# Tuning a minibinder against a bacterial pyrophosphokinase

The target, bacterial 2-amino-4-hydroxy-6-hydroxymethyldihydropteridine pyrophosphokinase: MPRAAIALGSNLDDRKKNLDEAARLLQTVGEVTNISSWIETDPVGYTDQPKFLNGVAILETELKPWDLMQALLNIEHLMGRDRSGGIPKGPRLIDMDILLYDGEIVQKHDLTIPHPELANRAFVLEPLAQVAGDWVEPKSGSTVRQLLEKLTANIEAAS

The starting binder, 84 residues long: SARDKRAESYSRDVAIMIEAIDEIEKNFKDKEIRRSAKLGLFLHRNGVSADEIVSFAKEEFKDKDFDAEKFREILEEMSRELHR

This is the structural model for those sequences.
Amino acid sequence: MPRAAIALGSNLDDRKKNLDEAARLLQTVGEVTNISSWIETDPVGYTDQPKFLNGVAILETELKPWDLMQALLNIEHLMGRDRSGGIPKGPRLIDMDILLYDGEIVQKHDLTIPHPELANRAFVLEPLAQVAGDWVEPKSGSTVRQLLEKLTANIEAAS
Amino acid sequence: SARDKRAESYSRDVAIMIEAIDEIEKNFKDKEIRRSAKLGLFLHRNGVSADEIVSFAKEEFKDKDFDAEKFREILEEMSRELHR
């Protein structure tokens, strides 16, 4: 059974309720085997918006990467994804991304796995490390834990 | 407002789907049946008929104690509520 890591984020309305509901709906596209804590984070990009709650769910699924992406978009639409008047990186009722899919590397039109920002986002790596720290990221050969350690060291060196 | 009515509709549909997930878990204890039945909820919402979904599940789980009629009831109730 393929295993996927799904990033979840919300900074609109009742954020915890949104994330909890999204995790429940993910059960229609596979078995949710682990869920990280929800962590509060500052927005990236448009900084005049509410803080996010972010987390990661681990999903065992028979859906192939493209079909999984379509199912996640379907869940986002079911939940009434809010574009906030078209502001890029603005408030999100729910946002879900595929971070990893087993050891696969996918490079297609609208689908890139591993997620291209995985190694650059502490708000992704921290919750992912809670539930799958030993998962090997196939492009770098590093574990999630190692990616988080590298990112943390780079932030400290730059500050 | 039209945005408020859309938001209320989406919230209601989410609640209906979560209720259907809960009914699957309440009525089926086998992990493989639960997983397949929950996928059936997704498929039915996206236009696959209940007859087709139930027929596939009956064949998949013919060697297990699978209550196909209860599964059909859950699918049809979800669909009725989504279209009310």

The site lay mostly on two helical stretches of the target, E21 to V29 and Q70 to M79. From the binder's first helix, V14, M17, I18 and I21 covered a largely hydrophobic patch that included target L25, T28, L78 and M79. Beside them, binder Y10 rested against target M79 and G80, and binder D22 formed a salt bridge with target R24. From the binder's second helix, F42 met target V29, A71 and N74, while K38 hydrogen-bonded to target Q27, and R45 and N46 to target N74.

All structures and changes in binding described here came from computation, with nothing measured at the bench. Each variant was built on the best design so far, called the baseline, and compared with it. Mutations always refer to the binder.

## Contacts around N74 and L78

In simulations of the complex, the E25D+N46D variant was predicted to bind far less favorably than the baseline, which was still the starting design. Binder E25 had only grazed target Q27, and the shorter D25 made similarly faint contact with Q27 and R24. The clearer change lay at target N74, which lost its hydrogen bonds to both binder residue 46 and neighboring R45. Aspartate lacks asparagine's ability to donate a hydrogen bond, which may explain the loss, although neither mutation was tested alone.

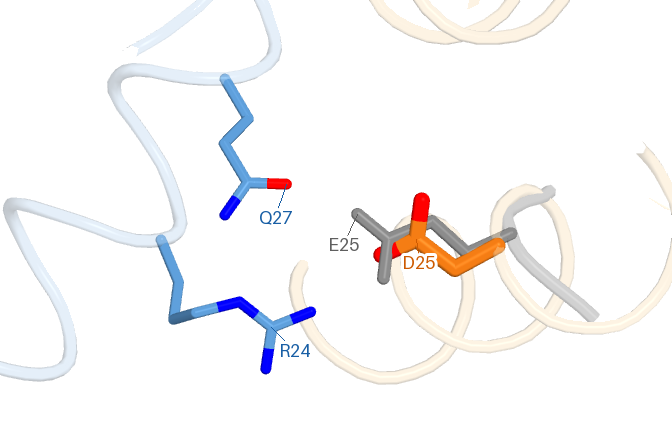
E25D beside target R24 and Q27, with the old side chain in gray, the new one in orange and target residues in blue. Dashes in these pictures mark polar contacts in a single prediction; the text goes by what most predictions agree on, which may be fewer bonds.

The predicted affinity conferred by Y10L+D13G trailed far behind that of the baseline. Binder Y10 had lain against target M79 and G80, and D13 had just brushed target L78. The variant could not be placed reliably on the target, so its new contacts were unknown. Glycine tends to destabilize helices and may have loosened the first one, but the leucine could also have contributed.

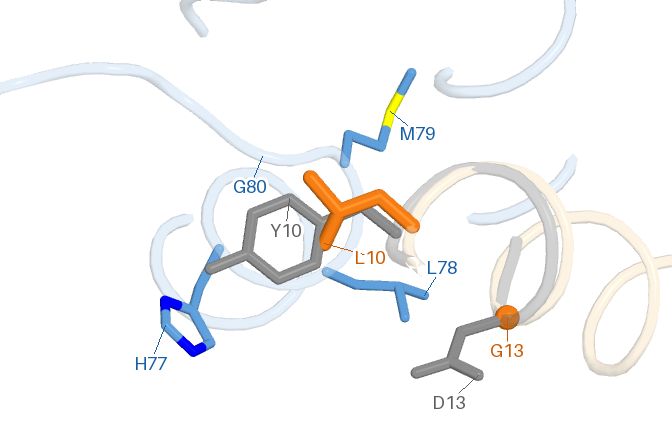
Y10L+D13G near target H77, L78, M79 and G80.

For binding to the target, D13P+L39V was predicted to be very harmful. Binder D13 and L39 had made only glancing contact, with target L78 and T28 respectively, yet no trustworthy bound arrangement emerged. The cause may have lain in the binder's fold, since proline interrupts a helix's backbone hydrogen bonds and valine suits helices less well than leucine.

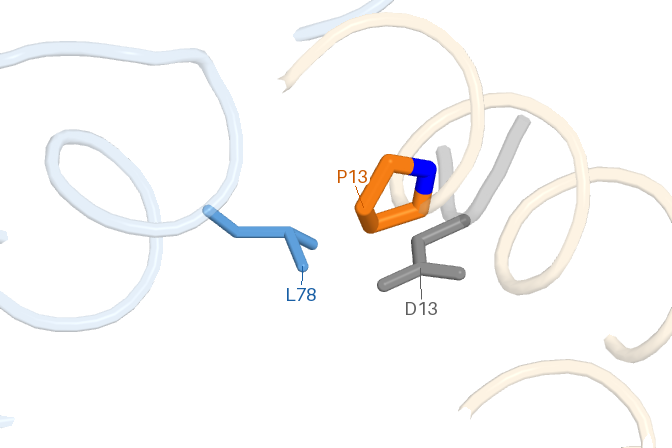
D13P next to target L78.

## The flanks of the site

Owing to K38S+L41W, the modelled complex weakened sharply. Binder K38 had rested against target Q27 and hydrogen-bonded to it, whereas L41 had no lasting contact with the target. The variant's position was uncertain. Serine was probably too short to replace the lysine, and tryptophan may have crowded its surroundings, but the two effects could not be separated.

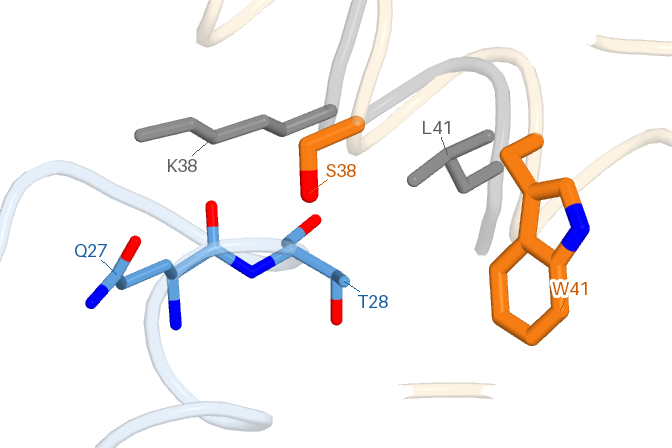
K38S+L41W near target Q27 and T28, with the variant laid onto the earlier design's pose.

The D22A variant was predicted to bind much less avidly than the baseline. Alanine removed the carboxylate that had paired with target R24, and the model no longer settled on a dependable complex. Because this mutation came alone, and alanine generally suits helices, the missing salt bridge was the likeliest cause.

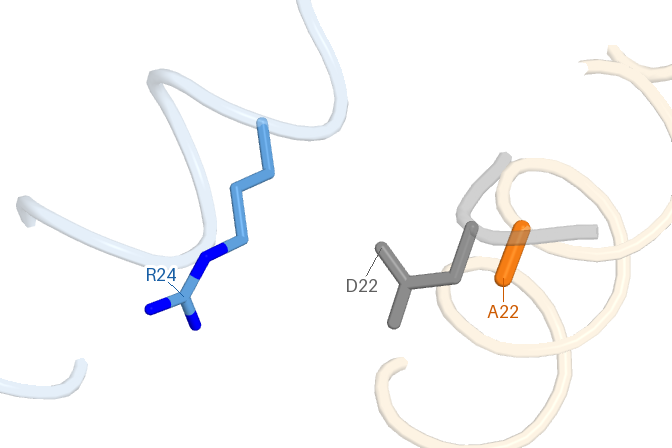
D22A opposite target R24.

In simulations, the R35E variant was computed to bind far less favorably than the baseline. Binder R35 had leaned on target M1, and with glutamate there the binding mode became unclear. Besides shortening the side chain, the mutation reversed its charge near target E31 and E60, so repulsion plausibly played a part.

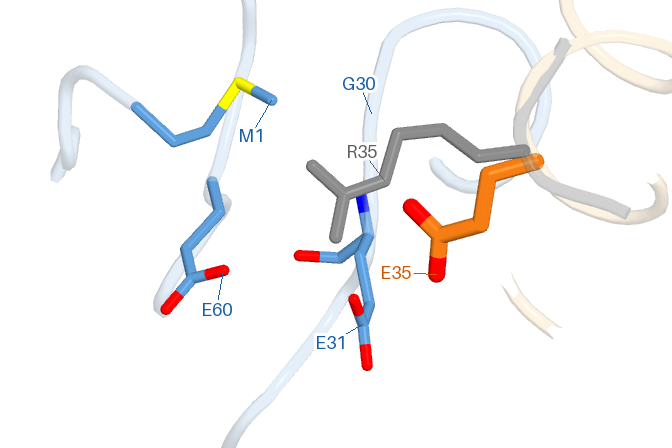
R35E near target M1, G30, E31 and E60, with the variant laid onto the earlier design's pose.

The computed affinity conferred by Y10I+L41M fell well short of the baseline's. Isoleucine replaced the binder ring that had met target M79 and G80, while methionine replaced a leucine with no stable target contact. No convincing complex was found, leaving the cause unresolved. Both aliphatic replacements for Y10 had now fared poorly, though each had come with a second mutation.

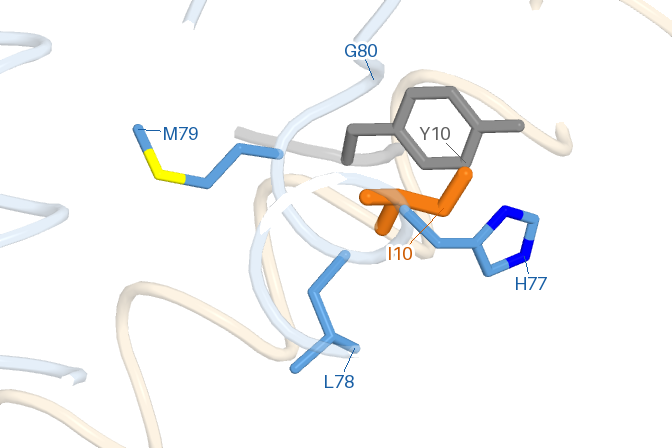
Y10I near target H77, L78, M79 and G80.

## Charged residues at the rim

For binding to the target, R6E+K31R was predicted to be highly beneficial, and this variant became the baseline. Binder position 6 had no persistent target contact before or after. K31 had none either, but R31 formed salt bridges with target E31 and E60. Arginine reaches slightly farther than lysine, and its broad guanidinium group can engage neighboring carboxylates, which suited this acidic patch. Those bridges offered the most visible explanation, although an indirect contribution from R6E could not be excluded.

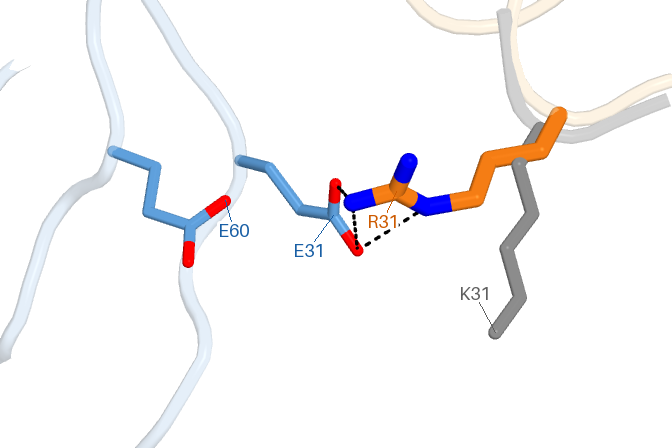
K31R facing target E31 and E60.

Owing to D22W, the predicted complex became much weaker than the new baseline. Tryptophan could not reproduce the salt bridge between binder D22 and target R24, and the variant had no well-defined placement. An aromatic ring can stack against arginine, but nothing suggested that it compensated here. With both a small and a large uncharged residue faring badly, the negative charge appeared to be what mattered.

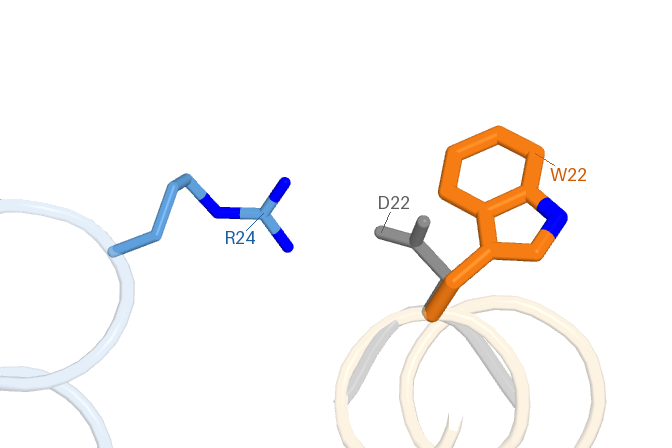
D22W opposite target R24, with the variant laid onto the earlier design's pose.

## The hydrophobic patch and its borders

The Y10N+F42Y variant was expected to bind more avidly than the baseline, and replaced it. Binder N10 stayed against target M79 and G80, so that contact did not require an aromatic ring. Y42 kept the contacts that F42 had been making with target T28, V29, A71 and N74, and binder L41 now also settled against T28. The added hydroxyl may have suited these partly polar surroundings, but no new hydrogen bond appeared, and the gain could not be assigned to either mutation.

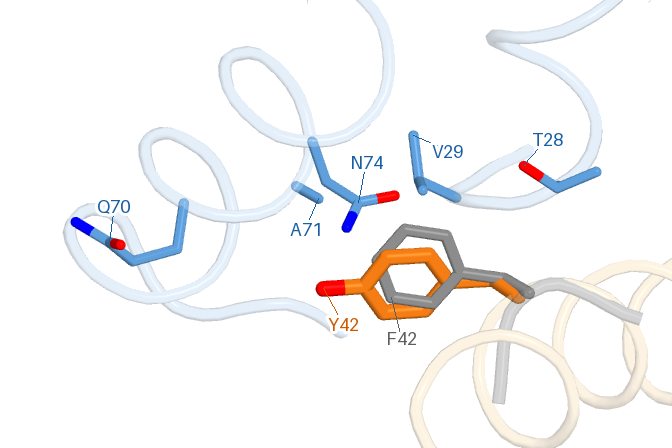
F42Y among target T28, V29, Q70, A71 and N74.

In simulations, the D13N variant was predicted to bind more favorably than the baseline, and it was carried forward in turn. Binder N13 only skimmed target L78, just as D13 had, so the contacts did not explain the improvement. Removing a charge beside a hydrophobic surface may have lowered the cost of shedding water. Glycine and proline had also removed that charge, but asparagine was probably less disruptive to the helix.

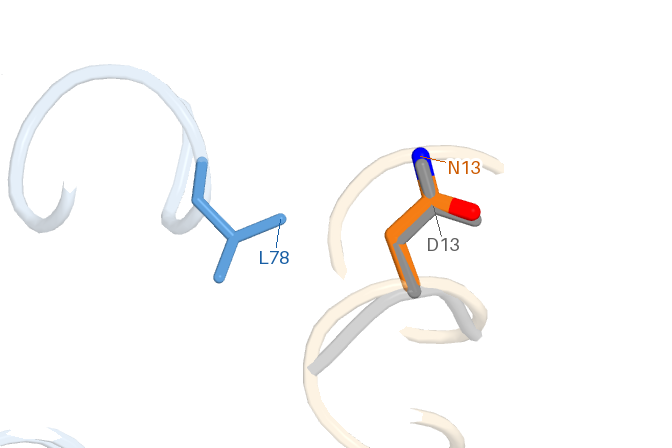
D13N next to target L78.

The predicted affinity conferred by V14T lagged far behind that of the baseline. Binder V14 had nestled among target E21, L25, L78 and M79, whereas the threonine variant could not be positioned with any certainty. Threonine has almost the same shape as valine but exchanges a methyl group for a hydroxyl. Burying that polar group among leucine and methionine side chains was probably costly.

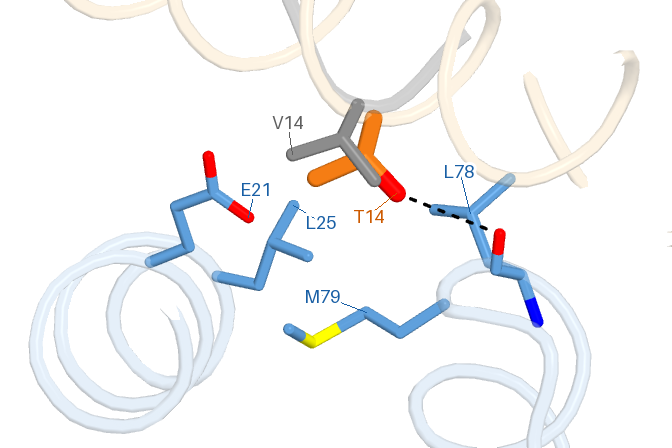
V14T among target E21, L25, L78 and M79.

For predicted binding, I18L was essentially inconsequential, and the baseline was kept. Binder I18 had contacted target E21 and R24, while L18 shifted to R24 and L25. Target R24 also lost its contact with binder I21 and a salt bridge that binder E25 had by then acquired. The new hydrophobic contact may have offset these losses, suggesting that the position tolerated either branching pattern.

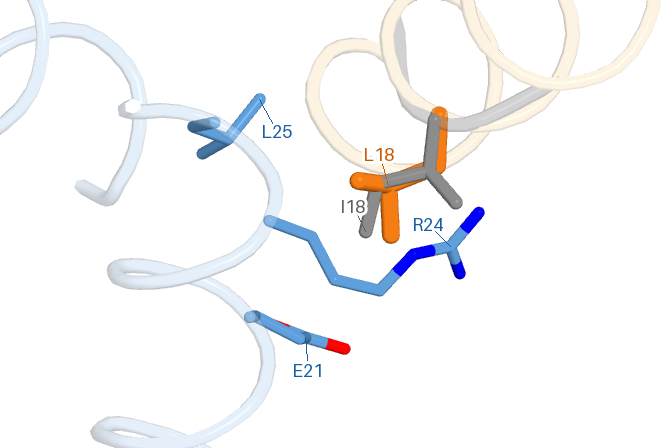
I18L beside target E21, R24 and L25.

With L39Y+L82F, the modelled complex stayed about as strong as before, so neither mutation was retained. Binder L39 had scarcely reached target T28, whereas the longer Y39 lay against target L63. In the binder's fourth helix, L82 had made no regular target contact, and F82 just grazed target L78. These larger side chains reached new surface without any evident net benefit.

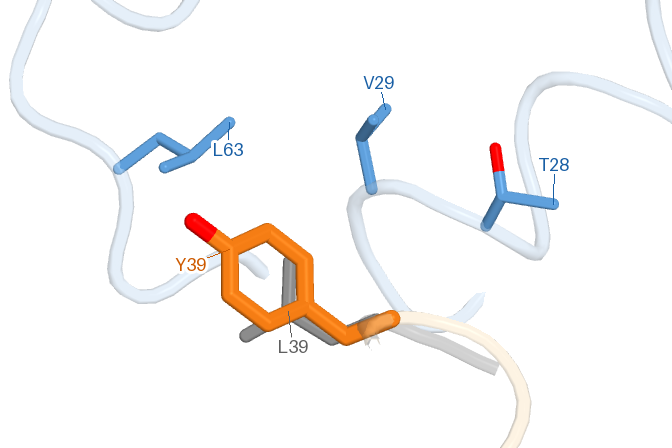
L39Y near target T28, V29 and L63.

The L41F variant was expected to bind much less avidly than the baseline. Binder residue 41 rested against target T28 both before and after, so the contacts left the drop unexplained. The rigid ring may have fitted poorly between the helices. Tryptophan and methionine here had also appeared in poorly performing variants, consistent with a preference for leucine's shape, though only this variant isolated the position.

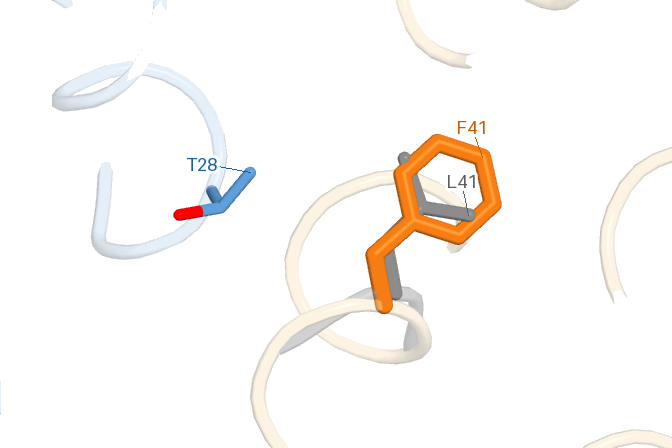
L41F against target T28.

In simulations, the V14T+L82F variant was predicted to bind far less favorably than the baseline. Binder T14 kept contact with target E21 but lost L25, L78 and M79, the hydrophobic partners of V14. Binder F82 moved against target L78, while binder R45 lost both its contact with L78 and its hydrogen bond to target N74. Binder Y42 exchanged close packing with N74 for a hydrogen bond. Since V14T had been damaging alone, it was the probable cause again, and F82 did not make up for it.

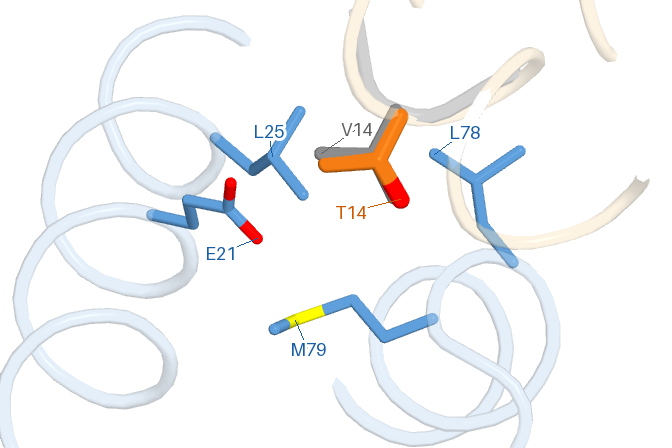
V14T with target E21, L25, L78 and M79.

## What the target wants from a binder

The best design overall carried R6E+Y10N+D13N+K31R+F42Y. It was predicted to bind far better than the starting design, and its interface was modelled with confidence.

Its sequence: SARDKEAESNSRNVAIMIEAIDEIEKNFKDREIRRSAKLGLYLHRNGVSADEIVSFAKEEFKDKDFDAEKFREILEEMSRELHR

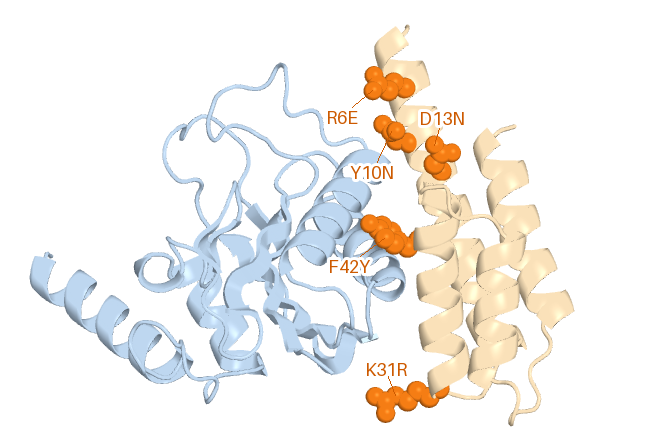
The whole final complex, with the target in pale blue, the binder in pale orange and the side chains that differ from the start as orange spheres.

The predictions favored a nonpolar center. Binder V14, supported by M17, I18 and I21, covered the patch around target L25, T28, L78 and M79. Position 14 needed a hydrophobic side chain, while position 18 accepted isoleucine or leucine. On the binder's second helix, the favored design placed leucine at 41 against target T28 and an aromatic ring at 42 against target V29, A71 and N74.

Around that center, the predictions favored complementary charges and polar groups. Binder D22 supplied an acidic partner for target R24, joined in the final model by binder E25. Binder R31 paired with target E31, and R35 lay against target M1 near the same acidic patch. Binder K38 hydrogen-bonded to target Q27, and R45 and N46 to target N74, although their individual importance was not isolated. Neutral asparagine was preferred over aspartate at binder position 13 and was accommodated at 10.

The computed results argued against a hydroxyl at binder position 14, loss of the acid at 22, a negative charge at 35 and an aromatic ring at 41. On the weaker evidence of paired mutations, they also discouraged glycine or proline within the first helix and changes that broke the hydrogen bonds to target Q27 or N74.